# Side-chain chemistry in a minibinder against nascent polypeptide-associated complex protein

This site on the nascent polypeptide-associated complex protein of Aeropyrum pernix posed a mixed chemical problem. A binder had to accommodate a methionine-rich helix, a largely nonpolar sheet face and a strand edge bearing polar backbone groups. None of the binders was made or assayed, and all structures and binding effects were predicted.

Target sequence: MLPVNPRDLEKMMRRLGIKVEQLSADEARIVLGSGETMVFRSPTVIVMRAKGQPPMVYLVGDYTVEKPREETAAEITEEDVALVAEQAGVSMEEARKALEESGGDIAEAILRLKGEE

Starting binder sequence: SEAEALEAESERQLQIVLAVIKTFLKDELPDFGIDVDFEVTERLKSEDGRIFTHIVKMTITLKNGNKLVYRLTAVRDADKKVMKVDFELIADQ

Computed backbone of the complex, before any changes:
């Protein structure tokens, strides 16, 4: 319900308990639904909090847009595959598929393979 | 100087924060036709030159001409590069 006079606005702002914090970040990344990533370098970050509301975050600064990566993890090495195969007790082919599905995360790949049994 | 650079950075960050506050209020309360004005009334600096405090008078003018006056206390830690702002209603006019 929007306030219609100064008294209602004052009551709303008092109830909201607005708090504002400015943070300095080295980098901020927003991964969009398209798969693209907005990359901010040294942005000003402003967090606005109000009672009973999730925090709102403003990023202030220039950004670039990076295209989505075609490969998960980017660099799955034969050493990684061999490690997963050994630890999970599976073939190199099975280990490679698990690593690809896990974005190159060795621990996740091992856990997935062990959990499939 | 380093002291002048730290003070200038604190002022720059304050202006960004005030602009965001103004945008937030206008976007969230558009039906009131509000106007938001800021006046820095005090600039304080700790003895070691690492903590900056700005006292800002925020005047919200509503469509009917009525005003709300807030005191904003903005404290920036230049080492942590963090600013926190607290709002206090002073008067409705």
């Amino acid at each position: 319900m929007l306030p219609v006079n100064p008294r209602d606005l004052e009551k709303m702002m008092r109830r909201l308990g607005i708090k504002v914090e400015q943070l300095s970040a080295d980098e901020a990344r927003i991964v969009l639904g398209s798969g693209e990533t907005m990359v901010f370098r040294s942005p000003t970050v402003i967090v606005m909090r109000a009672k009973g509301q999730p925090p709102m975050v403003y990023l202030v600064g220039d950004y670039t847009v990076e295209k989505p990566r075609e490969e998960t993890a980017a660099e799955i090495t034969e050493e990684d595959v061999a490690l997963v195969a050994e630890q999970a007790g599976v073939s190199m082919e099975e280990a490679r598929k698990a690593l690809e599905e896990s974005g190159g995360d060795i621990a996740e790949a091992i856990l997935r393979l062990k959990g499939e049994e | 100087s380093e002291a002048e650079a730290l003070e200038a950075e604190s002022e720059r960050q304050l202006q960004i924060v005030l602009a965001v506050i103004k945008t937030f209020l206008k976007d969230e309360l558009p039906d009131f036709g509000i106007d938001v004005d800021f006046e820095v009334t005090e600039r304080l600096k700790s003895e070691d030159g690492r903590i900056f405090t700005h006292i800002v008078k925020m005047t919200i003018t509503l469509k009917n001409g009525n005003k709300l006056v807030y005191r904003l206390t903005a404290v920036r830690d230049a080492d942590k590069k963090v600013m926190k702002v607290d709002f206090e209603l002073i008067a409705d006019q």

In the 93-residue starting design, helix 1 lay across the target's sheet, the following loop met the target's N-terminal region and helix, and strand 4 paired with the target's strand from Val20 to Ser24. All mutations were in the binder.

## 1. Phe24Tyr, Leu29Met and Phe32Val

Phe24 in helix 1 touched target Met48, Met56 and Tyr58. In the loop, Leu29 met target Pro3, Leu9 and Met12, and Phe32 met target Pro3 and Val4. The variant ranked about level with the start and was set aside. Tyr24 hydrogen-bonded to target Gln53, Met29 reached target Met13 and Leu16, and Val32 made little contact, so gains may have offset losses.

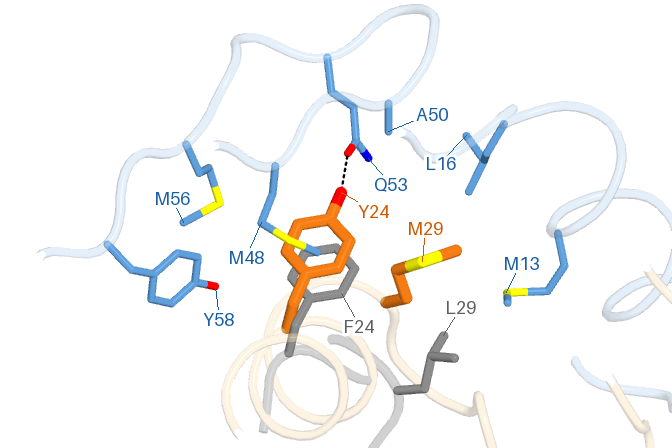
Phe24Tyr and Leu29Met near target Met13, Leu16, Met48 and Gln53, with old side chains gray, new ones orange and target residues blue. These views use one predicted model apiece and draw its polar contacts as dashes; the text follows the consensus of the predictions, so the two can differ.

## 2. Leu29Phe

Leu29 rested against target Pro3, Leu9 and Met12. Its replacement was predicted to boost binding, and the variant became the running best. Phe29 spanned target Leu9, Met12, Met13 and Leu16, probably because a broad ring suited the pliable, nonpolar side chains of this helix face.

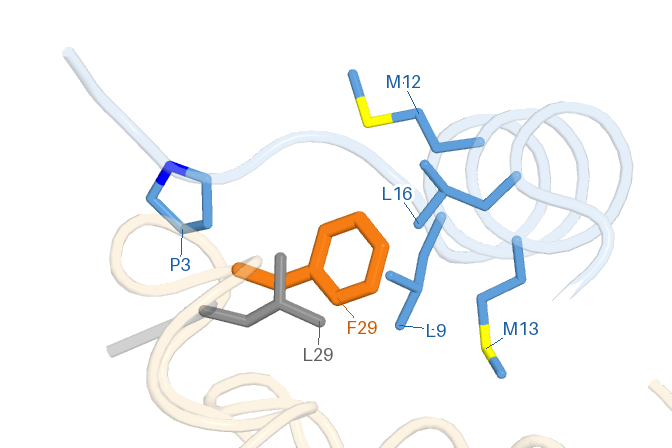
Leu29Phe with target Leu9, Met12, Met13 and Leu16.

## 3. Ile16Leu, Val20Ala and Phe32Tyr

In helix 1, Ile16 contacted target Thr44 and Val60, and binder Val20 contacted target Ile46 and Tyr58. Phe32 now lay against target Asp8, Leu9 and Met12. Predicted affinity rose slightly, and all three mutations were carried forward. Leu16 and Ala20 kept the same partners, while Tyr32 retained target Leu9 and Met12. No single mutation could be credited.

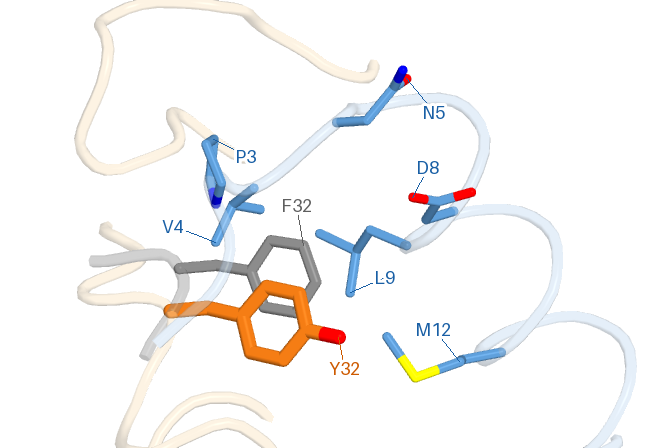
Phe32Tyr with target Asp8, Leu9 and Met12.

## 4. Tyr32Val and Lys81His

Tyr32 covered target Leu9 and Met12, while Lys81 in strand 4 paired with target Ser24. This variant ranked far lower than the running best. His81 preserved the backbone hydrogen bonds, but Val32 left the target helix for Pro3. Lost helix coverage may have contributed, although valine had been tolerated among different neighbors in variant 1.

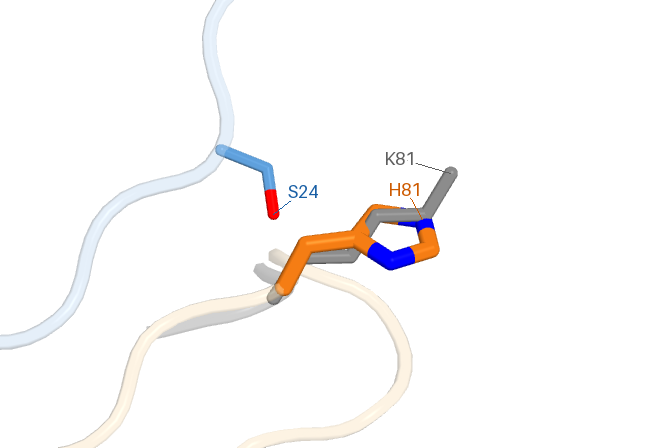
Lys81His beside target Ser24.

## 5. Tyr32Phe and Val82Thr

Tyr32 lay on target Leu9 and Met12, and Val82 in strand 4 on target Leu23. The pair was predicted to be tolerated but was not adopted. Phe32 kept those helix contacts and added target Pro3 and Asp8, whereas Thr82 only grazed the target. The tyrosine hydroxyl appeared dispensable.

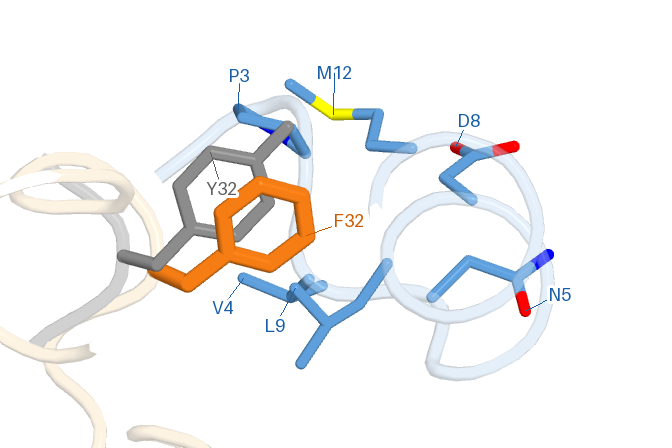
Tyr32Phe with target Pro3, Asp8, Leu9 and Met12.

## 6. Phe24Ile and Leu68His

Phe24 sat among target Ile18, Met48 and Met56, and Leu68 in strand 3 touched target Pro6, Leu9 and Glu10. Predicted affinity fell sharply. Ile24 contacted target Met48 and Tyr58 instead, and His68 retained only target Glu10. Both positions gave up nonpolar partners, so either could have been responsible.

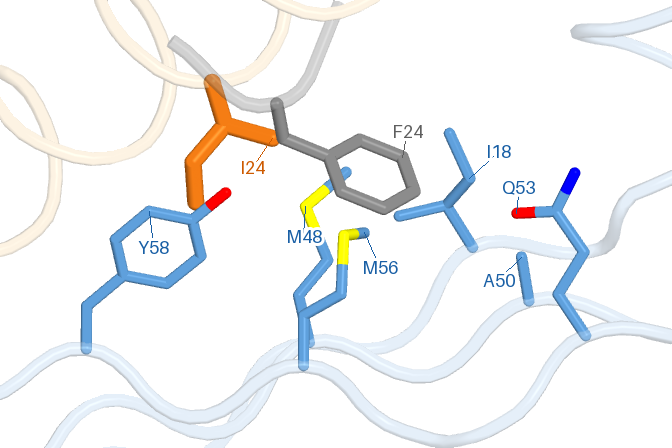
Phe24Ile among target Ile18, Met48, Met56 and Tyr58.

## 7. Ala20Val, Leu89Phe and Asp92Ala

Ala20 faced target Ile46 and Tyr58. In strand 4, Leu89 met target Glu10, and Asp92 skimmed target Pro6 and Arg7. Predicted affinity hardly moved, and the running best stood. The new valine and phenylalanine found no additional partners and Ala92 remained peripheral, suggesting that extra bulk at positions 20 and 89 offered little.

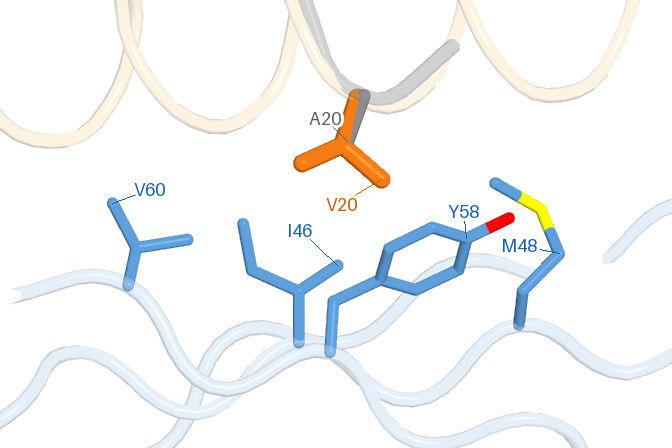
Ala20Val facing target Ile46 and Tyr58.

## 8. Leu25Val

Leu25 in helix 1 leaned on target Met13. This single mutation was predicted to diminish binding. Val25 still touched the methionine, but a shorter, β-branched residue probably fitted less snugly and was less suited to a helix.

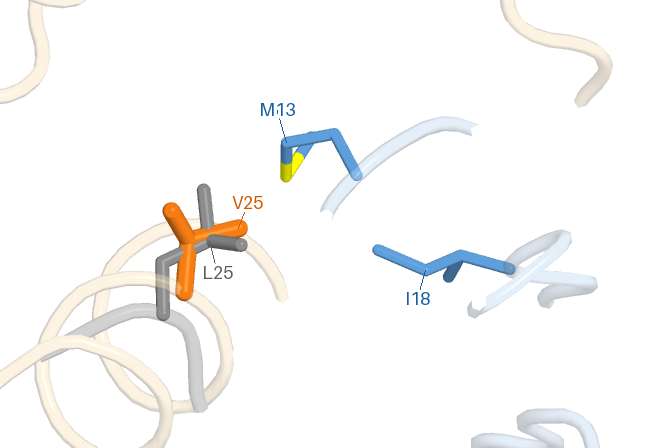
Leu25Val near target Met13 and Ile18.

## 9. Tyr32Phe and Met83Arg

Tyr32 contacted target Leu9 and Met12, while Met83 in strand 4 lay against target Gln22 and paired with its backbone. The variant ranked alongside the running best without replacing it. Phe32 again covered the helix, and Arg83 kept the pairing while adding a hydrogen bond to target Gln22. Methionine thus seemed unnecessary there.

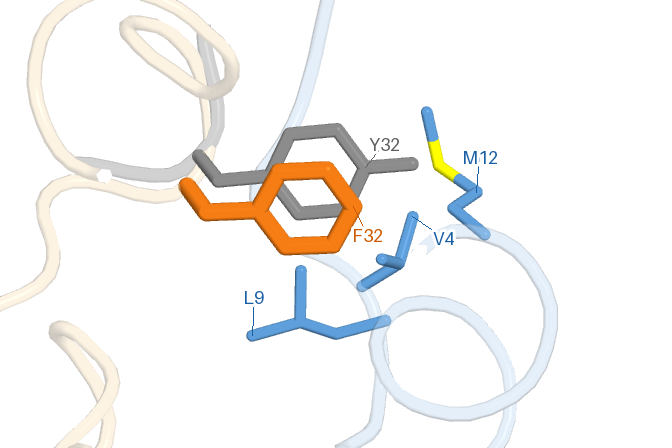
Tyr32Phe with target Val4, Leu9 and Met12.

## 10. Leu62Asn and Met83Glu

Leu62 in strand 2 nestled against target Val4, Asn5, Pro6 and Leu9, and Met83 adjoined target Gln22. Together the mutations were predicted to be severely damaging. Asn62 almost lost touch with the target, and Glu83 kept only its backbone pairing. A polar amide was probably a poor match for the nonpolar patch, though the glutamate may also have contributed.

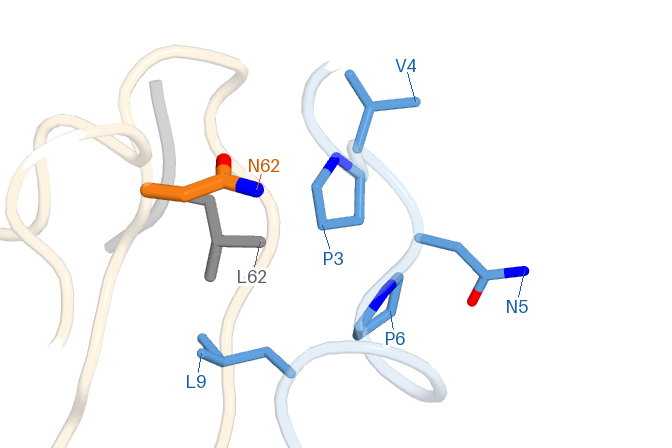
Leu62Asn with target Val4, Asn5, Pro6 and Leu9.

## 11. Phe29Tyr, Arg76Gln and Gln93Trp

Phe29 covered the target helix, Arg76 in strand 3 hydrogen-bonded to target Gln22, and terminal Gln93 brushed target Pro6. The combination ranked far worse. Tyr29 kept the same partners, Gln76 lost the hydrogen bond, and Trp93 stayed marginal. Burying a hydroxyl among nonpolar side chains was a plausible cost, since the Arg76 bond had also vanished in variant 1 without a net penalty, but no mutation was isolated.

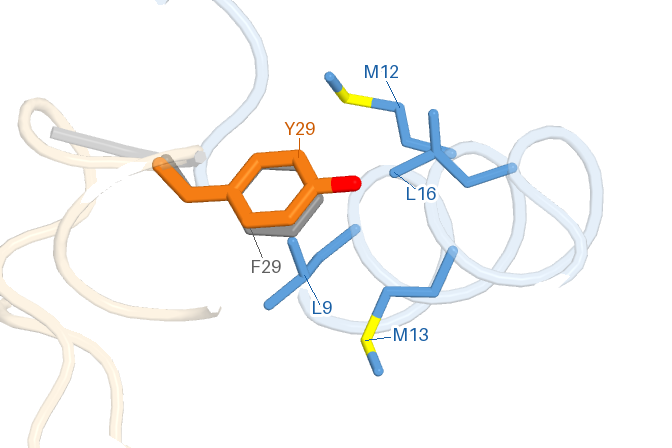
Phe29Tyr against target Leu9, Met12, Met13 and Leu16.

## 12. Gln13Ile, Leu16Ile and Met83Lys

Gln13 in helix 1 touched target Gln22 and hydrogen-bonded to target Thr44. Leu16 met target Thr44 and Val60, and Met83 met target Gln22. Predicted affinity fell. Ile13 could not form the hydrogen bond, Ile16 added target Ile46, and Lys83 kept only the backbone pairing. Position 13 was the likeliest cause, as earlier designs had accommodated isoleucine at 16 and a positive charge at 83.

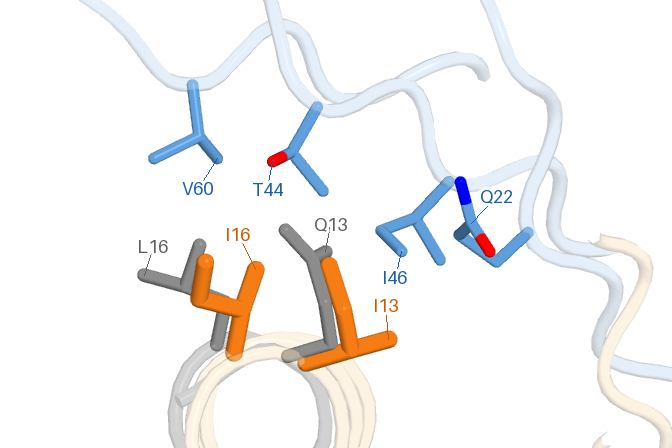
Leu16Ile and Gln13Ile with target Gln22, Thr44, Ile46 and Val60.

## 13. Val17Glu, Tyr70Arg and Lys84Phe

Val17 in helix 1 contacted target Gln22 and Ile46, Tyr70 in strand 3 met target Met13, and Lys84 in strand 4 met target Glu21. The set was predicted to diminish binding greatly. Glu17 remained against target Ile46, while Arg70 and Phe84 made only glancing contact. Charges placed beside nonpolar side chains probably paid a price for shedding water.

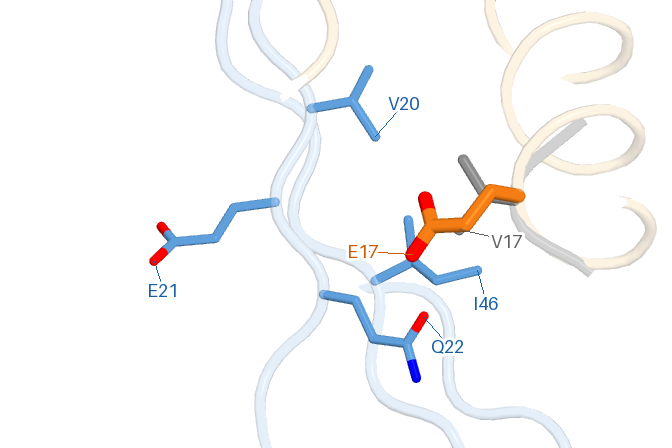
Val17Glu near target Gln22 and Ile46.

## 14. Glu28Gln and Asp31Glu

Glu28, at the end of helix 1, touched target Leu16 and hydrogen-bonded to target Gln53. Asp31 in the loop met target Met1. The variant ranked slightly higher and became the running best. Gln28 kept only the hydrogen bond, and the longer Glu31 rested on target Pro3. These shifts did not clearly explain the small gain.

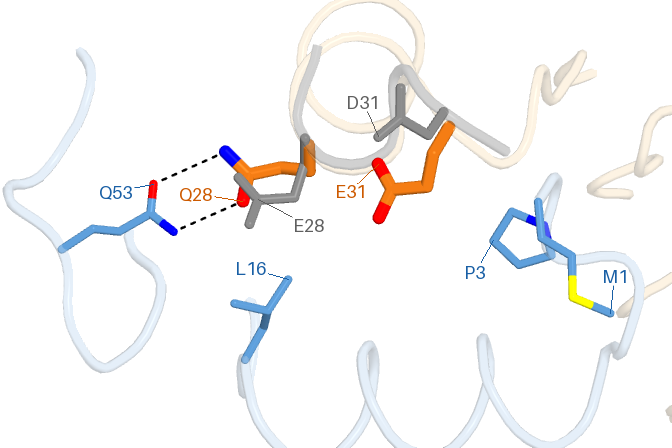
Glu28Gln and Asp31Glu with target Met1, Pro3, Leu16 and Gln53.

## 15. Asn64Val, Leu68Lys and Gln93Tyr

Loop residue Asn64 touched target Val4, Leu68 covered target Pro6, Leu9 and Glu10, and Gln93 scarcely reached target Pro6. The mutations were predicted to be damaging. Lys68 hydrogen-bonded to the backbone of target Pro6 but lost the other partners, and Val64 and Tyr93 made little or no contact. As in variant 6, withdrawing leucine from target Leu9 may have mattered.

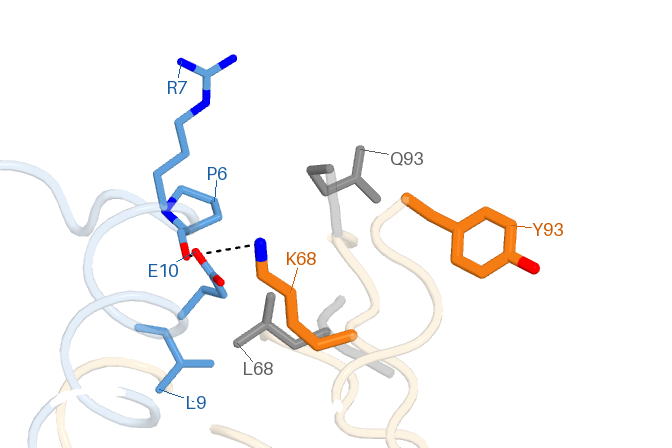
Leu68Lys and Gln93Tyr with target Pro6, Arg7, Leu9 and Glu10.

## 16. Thr23Val, Tyr32Leu and Asn64Trp

Thr23 in helix 1 met target Tyr58, Tyr32 covered target Pro3, Leu9 and Met12, and Asn64 touched target Val4. Predicted affinity fell slightly, leaving the running best unchanged. Val23 loosened its contact, Leu32 moved to target Val4, and Trp64 spread over target Leu2, Pro3 and Val4. The tryptophan may have partly compensated for lost helix coverage.

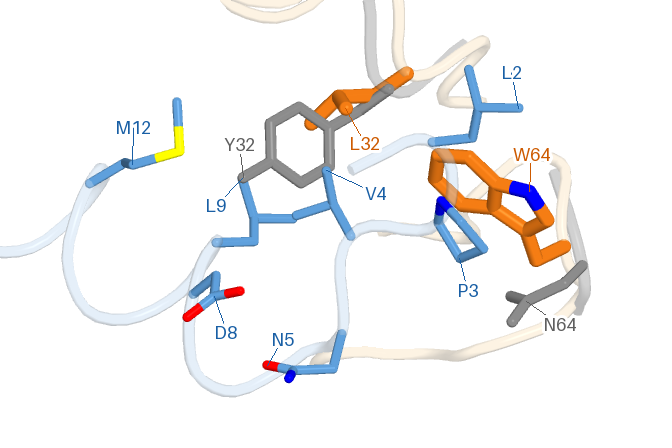
Tyr32Leu and Asn64Trp with target Leu2, Pro3, Val4, Leu9 and Met12.

## The final design and the target's preferences

Variant 14 was the best overall, combining Ile16Leu, Val20Ala, Glu28Gln, Leu29Phe, Asp31Glu and Phe32Tyr. It ranked far better than the start, and its interface was predicted with confidence.

Final binder sequence: SEAEALEAESERQLQLVLAAIKTFLKDQFPEYGIDVDFEVTERLKSEDGRIFTHIVKMTITLKNGNKLVYRLTAVRDADKKVMKVDFELIADQ

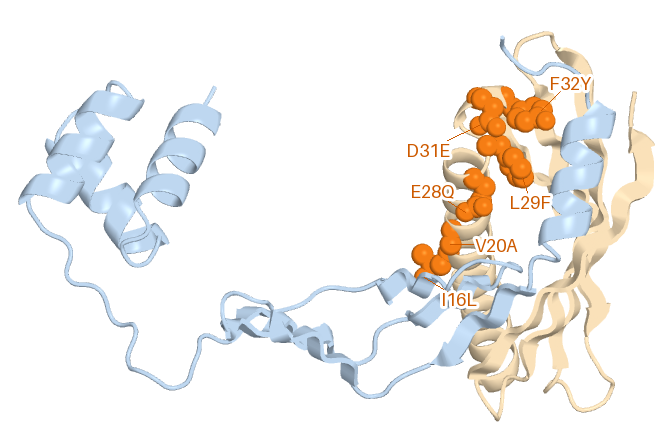
The final complex, with the target pale blue, the binder pale orange and side chains that differ from the start as orange spheres.

The predictions favored nonpolar coverage of the target's helix and N-terminal region. Single mutations supported binder Phe29 and Leu25, while combined mutations pointed to Leu62, Leu68 and, alongside Phe29, either phenylalanine or tyrosine at 32. Against the target's sheet, they favored designs retaining aromatic Phe24, nonpolar Val17 and hydrogen-bonding Gln13, with alanine or valine acceptable at 20. Strand 4 held the target's edge through the backbone of positions 83 and 85 and accepted several side-chain changes.

The predictions disfavored shortening Leu25 and, though only in combinations, placing polar or charged groups at binder positions 17, 29, 62 and 68 or exchanging Tyr70 for arginine.